# Mutating a minibinder against a Spo0A C-terminal domain protein

The target is the sporulation initiation factor Spo0A C-terminal domain-containing protein from Eubacteriales.

Target sequence: MTQERIFEELNRIGVPTNVQGRYYIETALDWILRQPGHRYAITKELYPMVAKIYGVTANNVERAIRHAIANAFTRGNVEYLNRYFGYTVDSRKDKPTNSEFLTMVARRLQMKGENQHDPDQQS

Starting binder sequence: SMYEKIIDYMGFASKLARPVLLKLGKGNEAGKKQLRKNLADVLRQLLKNAGLADVVTDAEVDQIIKDIVAEKKAEVIAEQ

Folding the sequences together gives this model.
């Protein structure tokens, strides 16, 4: 199930389960993964969508996601995270932006799903 | 199929309804009305992004969300 894959991947990355941003990231990734090929504007589409669902502001969503990512990069295994985000992360300075994080995690989850083959045609 | 995608997006909305309903009080009708409006907006956008805005009318989206919220409310009550 897509939800289980999202949950386990965020656990491996080290995003804490007990912060508001965790729930927003899970919702955001679920939304992204249901729309393969859709290019989204994080400020115009993603933050407002999450904000509507949770009854908060888009600015609150942005801040909560940023803090959850910061927690993962403070607590997590830097070597694992650099391997995961290698082309987008400066190992000594910065964590990824919200957009970079969501894009990379969604892409890796999509790559795992693209290895499925179904020879049957469904009616 | 187009039908399977519509059902998939309904499932997304249904899953999102539950945590909000758990936080709303029993008599919070304004909150429930806002939840239905917000979920309908989310579902419409998903349908639009998938090129299905012409397949499901705004009225049909509103009814789908109303049914989802009623179903999820009943599930939450039954678990208590």
């Amino acid at each position: 199930m897509t939800q289980e894959r999202i949950f386990e991947e965020l656990n491996r990355i080290g995003v804490p389960t007990n912060v508001q941003g965790r729930y927003y990231i899970e919702t955001a990734l679920d939304w992204i993964l249901r729309q393969p090929g859709h290019r989204y504007a994080i400020t115009k589409e993603l933050y407002p969508m999450v904000a509507k669902i949770y009854g908060v502001t888009a600015n609150n969503v942005e801040r909560a996601i940023r803090h959850a990512i910061a927690n993962a990069f403070t607590r997590g295994n830097v070597e694992y995270l650099n391997r995961y985000f290698g082309y987008t992360v400066d190992s000594r300075k910065d964590k990824p932006t919200n957009s970079e994080f969501l894009t990379m995690v969604a892409r890796r989850l999509q790559m795992k799903g693209e290895n499925q083959h179904d020879p049957d045609q469904q009616s | 199929s187009m039908y399977e995608k519509i059902i998939d997006y309904m499932g997304f909305a249904s899953k999102l309804a539950r945590p909000v309903l758990l936080k709303l009080g029993k008599g919070n009708e304004a909150g429930k009305k806002q939840l239905r409006k917000n979920l309908a907006d989310v579902l419409r956008q998903l349908l639009k992004n998938a090129g299905l805005a012409d397949v499901v009318t705004d009225a049909e989206v509103d009814q789908i969300i109303k049914d989802i919220v009623a179903e999820k409310k009943a599930e939450v009550i039954a678990e208590q």

Every structure and outcome here comes from comparing computed predictions, and none has been measured.

## L46Y

L46Y, in the binder's second helix, ranks lower than the starting design, which remains the template. Leu46 rests against the target's Trp31 and Gln35. Tyrosine keeps both and reaches Arg34, hydrogen bonding to its backbone. However, binder Tyr9 loses its packing against Arg34, and binder Lys15 its salt bridge to target Asp30. The larger ring may unsettle its neighbors despite adding contacts.

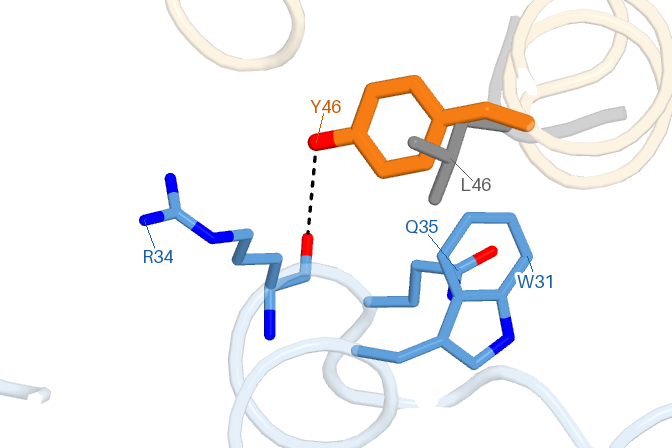
L46Y beside target Trp31, Arg34 and Gln35, with the old side chain gray, the new one orange and target residues blue. In every panel, a dashed line is a polar contact in that particular model; some don't hold up in repeat predictions, and the text doesn't count them.

## G11K and L16F

G11K and L16F, both in the first helix, are together predicted to stabilize the complex, and this mutant becomes the template. Neither glycine nor lysine at position 11 touches the target consistently, while Phe16 meets target Thr27 and Ile53 as leucine did. The gains lie nearby: binder Phe12 reaches target Met49 and Ile53, and binder Asp8 settles against Arg34. Replacing glycine could steady the helix, but the two mutations cannot be separated.

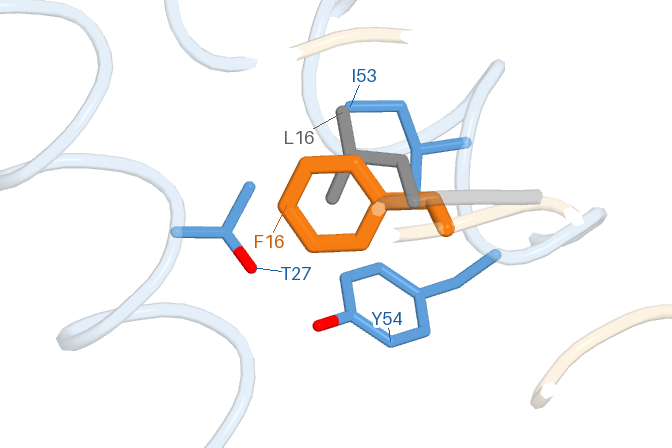
L16F with target Thr27, Ile53 and Tyr54.

## Y9L and Q45R

With Y9L and Q45R, the design ranks far lower and the template stands. Binder Tyr9 only grazes target Arg34 and Gln35, and Gln45, in the second helix, only grazes target Glu45. The mutant cannot be placed reliably on the target, and such light contacts do not explain why.

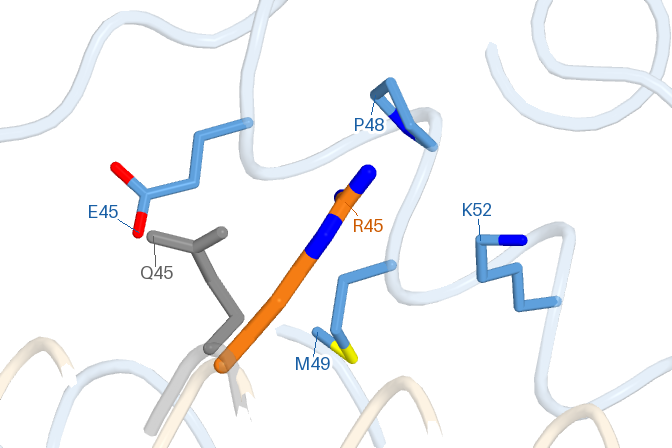
Q45R with target Glu45, Pro48, Met49 and Lys52.

## F16A

F16A ranks higher and is carried forward. Alanine gives up target Thr27 but keeps Ile53. Binder Phe12 now reaches Thr27, while binder Pro19 and Val20 meet target Tyr54 and Ile53, respectively. Phe12 loses Met49, and the salt bridge from binder Lys15 to Asp30 breaks. Removing the ring plausibly lets neighboring nonpolar side chains sit better on the target.

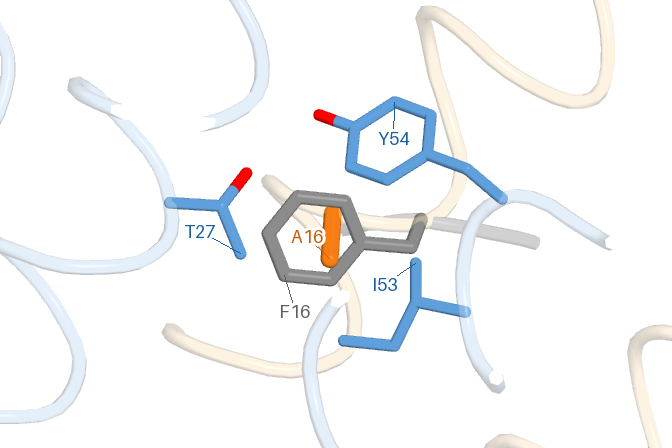
F16A with target Thr27, Ile53 and Tyr54.

## K11N and A16L

The pair K11N and A16L is predicted to destabilize the complex greatly and is dropped. Binder Asn11, like lysine, hardly meets target Arg34. Leu16 regains Thr27, but binder Phe12 loses Thr27 and Ile53, and Pro19 loses target Tyr54. This fits a larger residue 16 competing with its neighbors, although K11N may contribute.

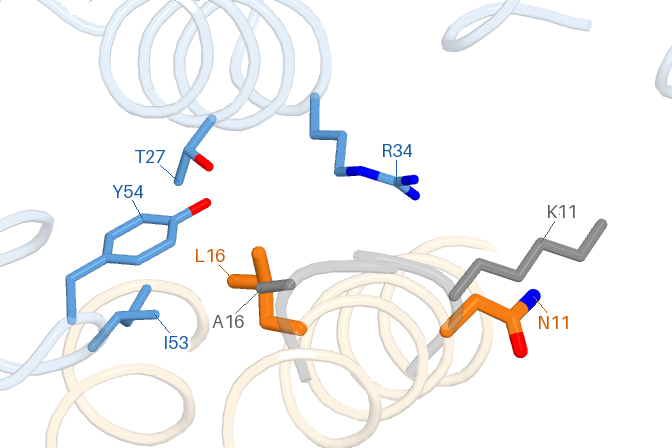
A16L and K11N with target Thr27, Arg34, Ile53 and Tyr54.

## N38S and L46F

Combining N38S and L46F in the second helix ranks far lower, so the template is unchanged. Binder Asn38 lies against target Lys52 and hydrogen bonds to its backbone, whereas the shorter serine scarcely reaches it. Phe46 keeps target Gln35 but trades Trp31 for Arg34, against which binder Asp8 stops packing. Either mutation could be costly, though a ring at 46 again accompanies a fall in rank.

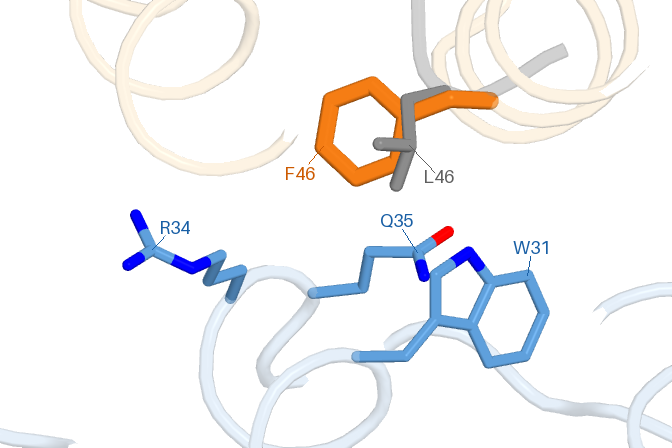
L46F with target Trp31, Arg34 and Gln35.

## F12K

F12K alone ranks far below the template and is discarded. Binder Phe12 nestles among target Thr27, Asp30, Trp31, Arg34 and Ile53, and with lysine the prediction finds no dependable binding arrangement. A flexible, charged chain is probably a poor substitute for a flat, nonpolar ring here, even with an aspartate nearby.

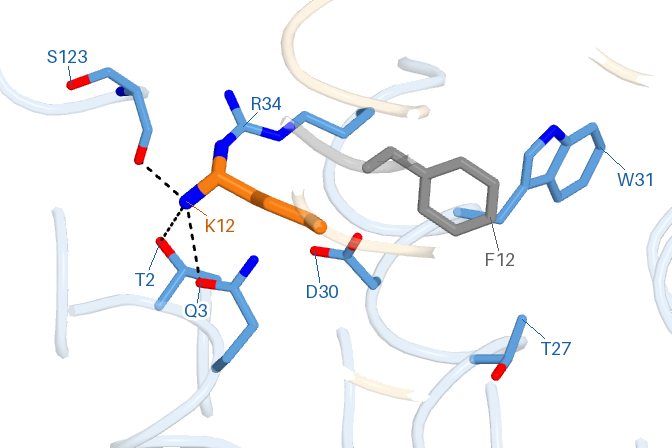
F12K with target Thr2, Gln3, Thr27, Asp30, Trp31, Arg34 and Ser123.

## K23M and L35E

K23M and L35E together are predicted to destabilize the complex severely, and neither is kept. Binder Lys23, in the first helix, only brushes target Gln20, and Leu35, in the second, only brushes Ile53. The mutant's placement is uncertain. A charge near nonpolar Ile53 might be unfavorable, but the contacts do not settle the cause.

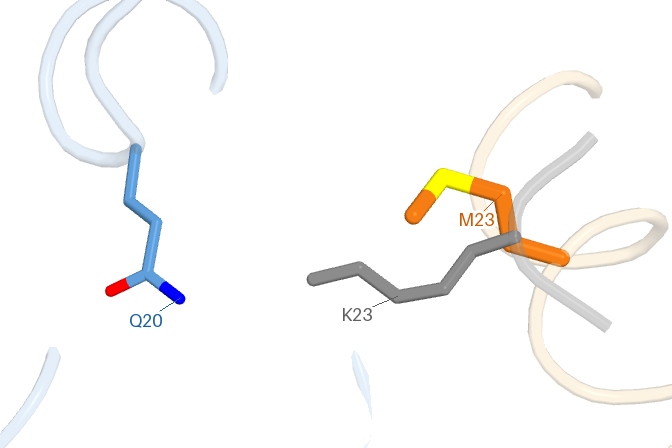
K23M near target Gln20, with the mutant laid onto the template's pose.

## N38D and N49T

The mutant carrying N38D and N49T ranks far lower, leaving the template in place. Binder Asn38 hydrogen bonds to the backbone of target Lys52, and Asn49, further along the second helix, to target Gln35, His38 and Glu45. No trustworthy complex emerges after mutation. Aspartate lacks asparagine's side-chain hydrogen bond donor and threonine has less reach, so either could break these links.

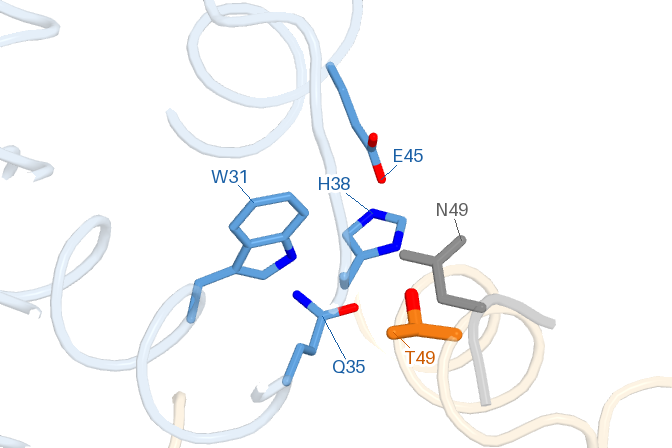
N49T with target Trp31, Gln35, His38 and Glu45, with the mutant laid onto the template's pose.

## D8S and K11D

D8S with K11D ranks higher, giving a new template. Binder Asp8 formed a salt bridge with target Arg34, which Lys11 hardly touched. Now Asp11 lies against Arg34 and supplies the salt bridge, while Ser8 keeps the hydrogen bond from its backbone and adds one through its side chain. The negative charge moves about one helical turn and a positive charge disappears, which probably suits the arginine. The credit belongs to the pair.

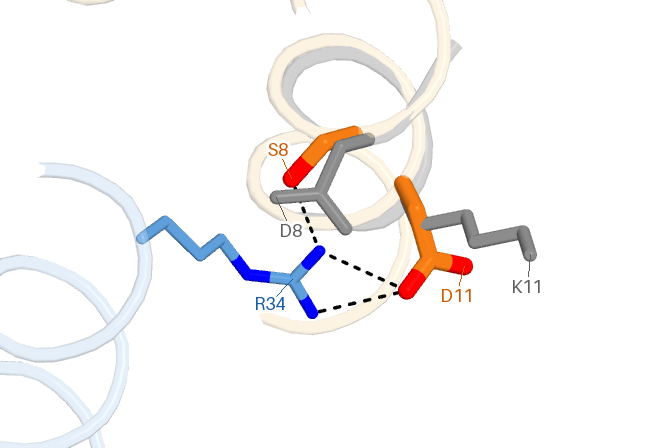
D8S and K11D with target Arg34.

## S8W and F12M

Introducing S8W and F12M is predicted to destabilize the complex sharply, and the template stays. Binder Trp8 leans on target Arg34 and keeps the backbone hydrogen bond, but loses serine's side-chain bond. Met12 retains target Asp30 and Trp31 while giving up Thr27, Arg34 and Ile53. Binder Asn49 also loses its hydrogen bond to His38. Methionine appears to cover less of the site than the ring, though Trp8 may share the blame.

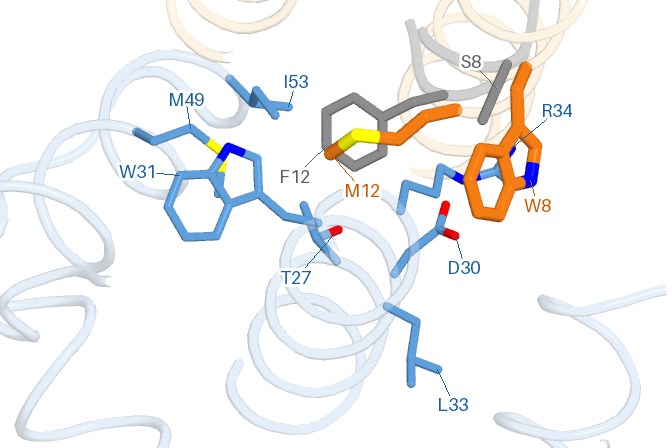
F12M and S8W with target Thr27, Asp30, Trp31, Leu33, Arg34, Met49 and Ile53.

## F12G and L46S

F12G plus L46S ranks far lower and is set aside. In the template, binder Phe12 and Leu46 both touch target Trp31, one from each helix. Glycine and serine strip away that nonpolar bulk, and glycine may also loosen the helix. Either could explain why the binder has no well-defined position on the target.

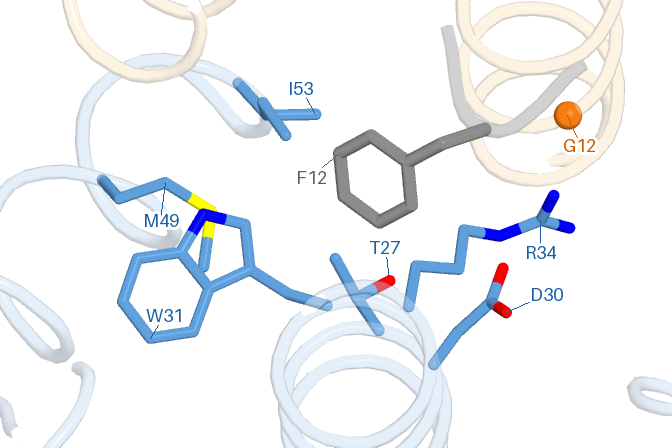
F12G with target Thr27, Asp30, Trp31, Arg34, Met49 and Ile53, with the mutant laid onto the template's pose.

## Y9R and K23I

Y9R and K23I leave the ranking about level, so the template is retained. Binder Arg9 replaces tyrosine's packing against target Arg34 with a hydrogen bond to its backbone, while Ser8 loses its side-chain bond. Ile23 trades lysine's faint touch on target Gln20 for nonpolar contact with Tyr23 and Tyr54. Gains and losses may cancel, or both may be small.

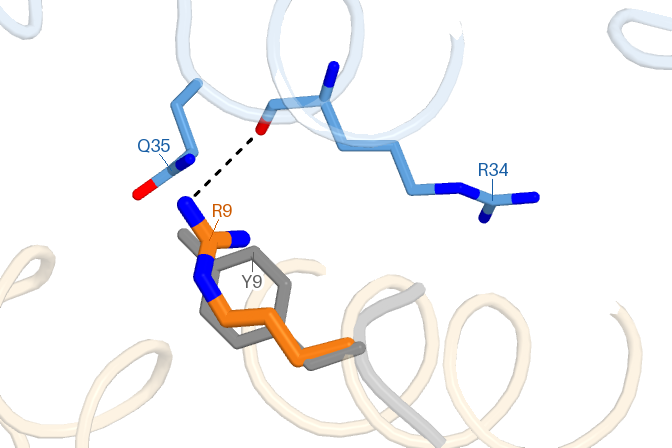
Y9R with target Arg34 and Gln35.

## D11K and F12Y

Together, D11K and F12Y rank far below the template and are not adopted. Binder Lys11 forfeits the salt bridge to target Arg34. Tyr12 keeps most of phenylalanine's partners, but hydrogen bonds to the backbone of target Thr27 instead of packing against that residue. Binder Pro19 loses target Tyr23, and Leu39 loses Ile53. Both the charge reversal and the added hydroxyl are plausible causes.

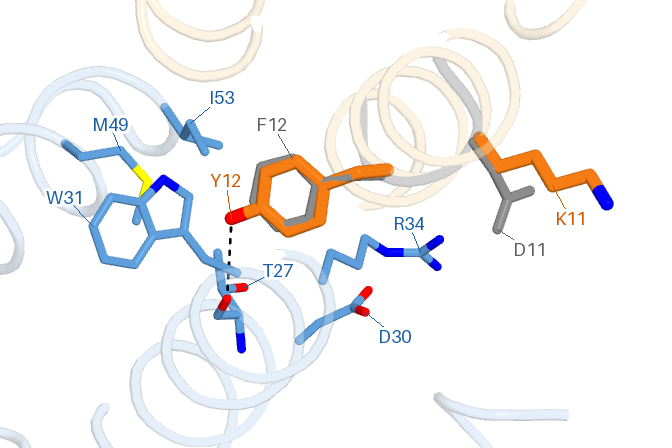
F12Y and D11K with target Thr27, Asp30, Trp31, Arg34, Met49 and Ile53.

## P19A

P19A makes little difference to the ranking, and the template keeps its proline. Binder Pro19 touches target Tyr23 and Tyr54. Alanine holds only Tyr54, while binder Lys23 gains a hydrogen bond to target Gln20. The Tyr23 contact seems dispensable, or at least replaceable.

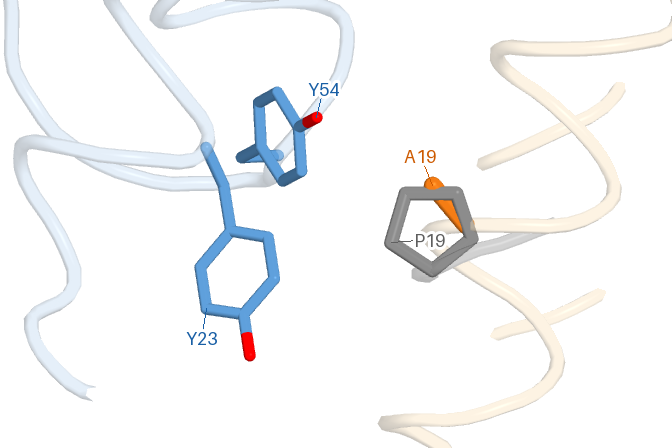
P19A with target Tyr23 and Tyr54.

## F12E and N38D

F12E paired with N38D is predicted to destabilize the complex heavily and is rejected. Glutamate replaces the binder's ring with a negative charge near target Asp30, and aspartate removes the amide that likely bonds to the backbone of target Lys52. The mutant has no reliably predicted pose. Since N38D never appears alone, its own cost is unknown.

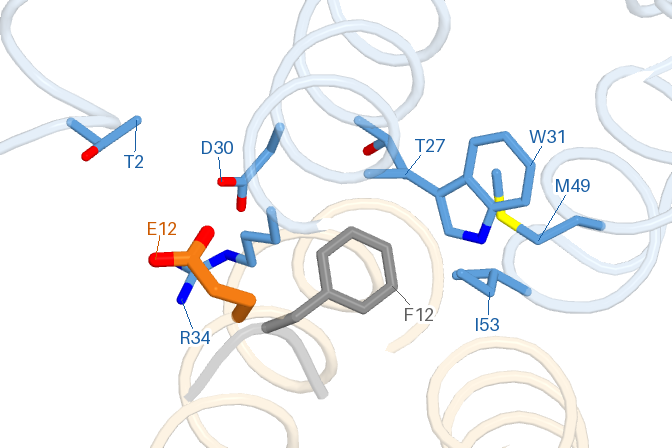
F12E with target Thr2, Thr27, Asp30, Trp31, Arg34, Met49 and Ile53, with the mutant laid onto the template's pose.

## F12Y

On its own, F12Y ranks far lower, and the template holds. Binder Tyr12 keeps target Thr27 and Asp30 but leaves Trp31, Arg34 and Ile53 for Gln3 and Glu26. One hydroxyl is thus enough to change the predicted fit, even with Asp11 present. The site probably accommodates a polar ring tip poorly.

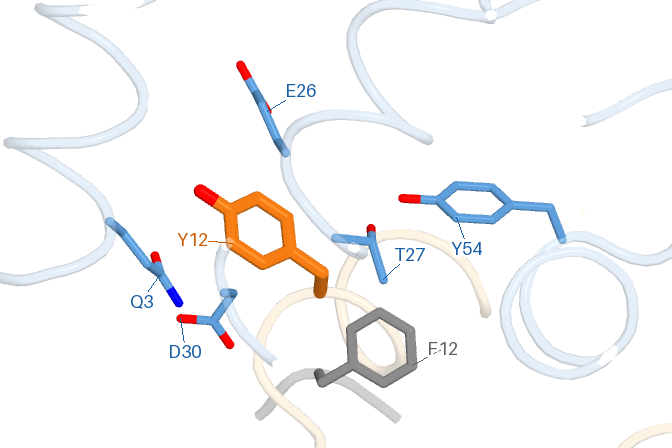
F12Y with target Gln3, Glu26, Thr27, Asp30 and Tyr54, with the template binder laid onto the new pose.

## The final design

The best design is the template that emerges from D8S and K11D. It differs from the start by D8S, G11D and L16A, ranks far higher, and has a confidently predicted interface.

Final binder sequence: SMYEKIISYMDFASKAARPVLLKLGKGNEAGKKQLRKNLADVLRQLLKNAGLADVVTDAEVDQIIKDIVAEKKAEVIAEQ

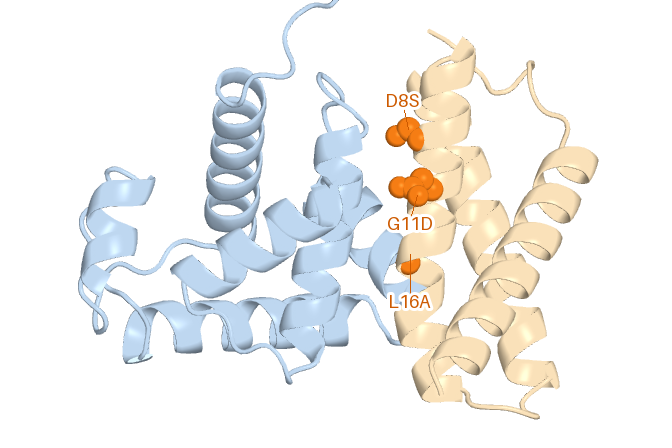
The whole final complex, with the target pale blue, the binder pale orange and side chains that differ from the start as orange spheres.

## What this target wants from a binder

The predictions favor phenylalanine at binder position 12, set among target Thr27, Asp30, Trp31, Arg34 and Ile53. Lysine and tyrosine each rank far lower alone, as do methionine, glycine and glutamate alongside other mutations. Next to it, alanine is favored at 16, apparently leaving room for Phe12, Pro19 and Val20 to cover the surface around target Ile53 and Tyr54. Target Arg34 is best served by a small hydrogen bonding residue at 8 paired with an acid at 11.

On the binder's second helix, the favored design has nonpolar Leu39 and Val42 against target Ile53, and Leu46 against Trp31. Asn38 and Asp41 engage target Lys52, and Asn49 bonds to Gln35, His38 and Glu45. The asparagines look worth keeping, although they are only ever mutated in pairs of changes, and positions 39, 41 and 42 are untested.

Binder position 19 tolerates alanine, and positions 9 and 23 tolerate arginine and isoleucine together. The predictions argue against charge or added polarity at 12, bulk at 16, aromatic rings at 46, and giving up the salt bridge to target Arg34.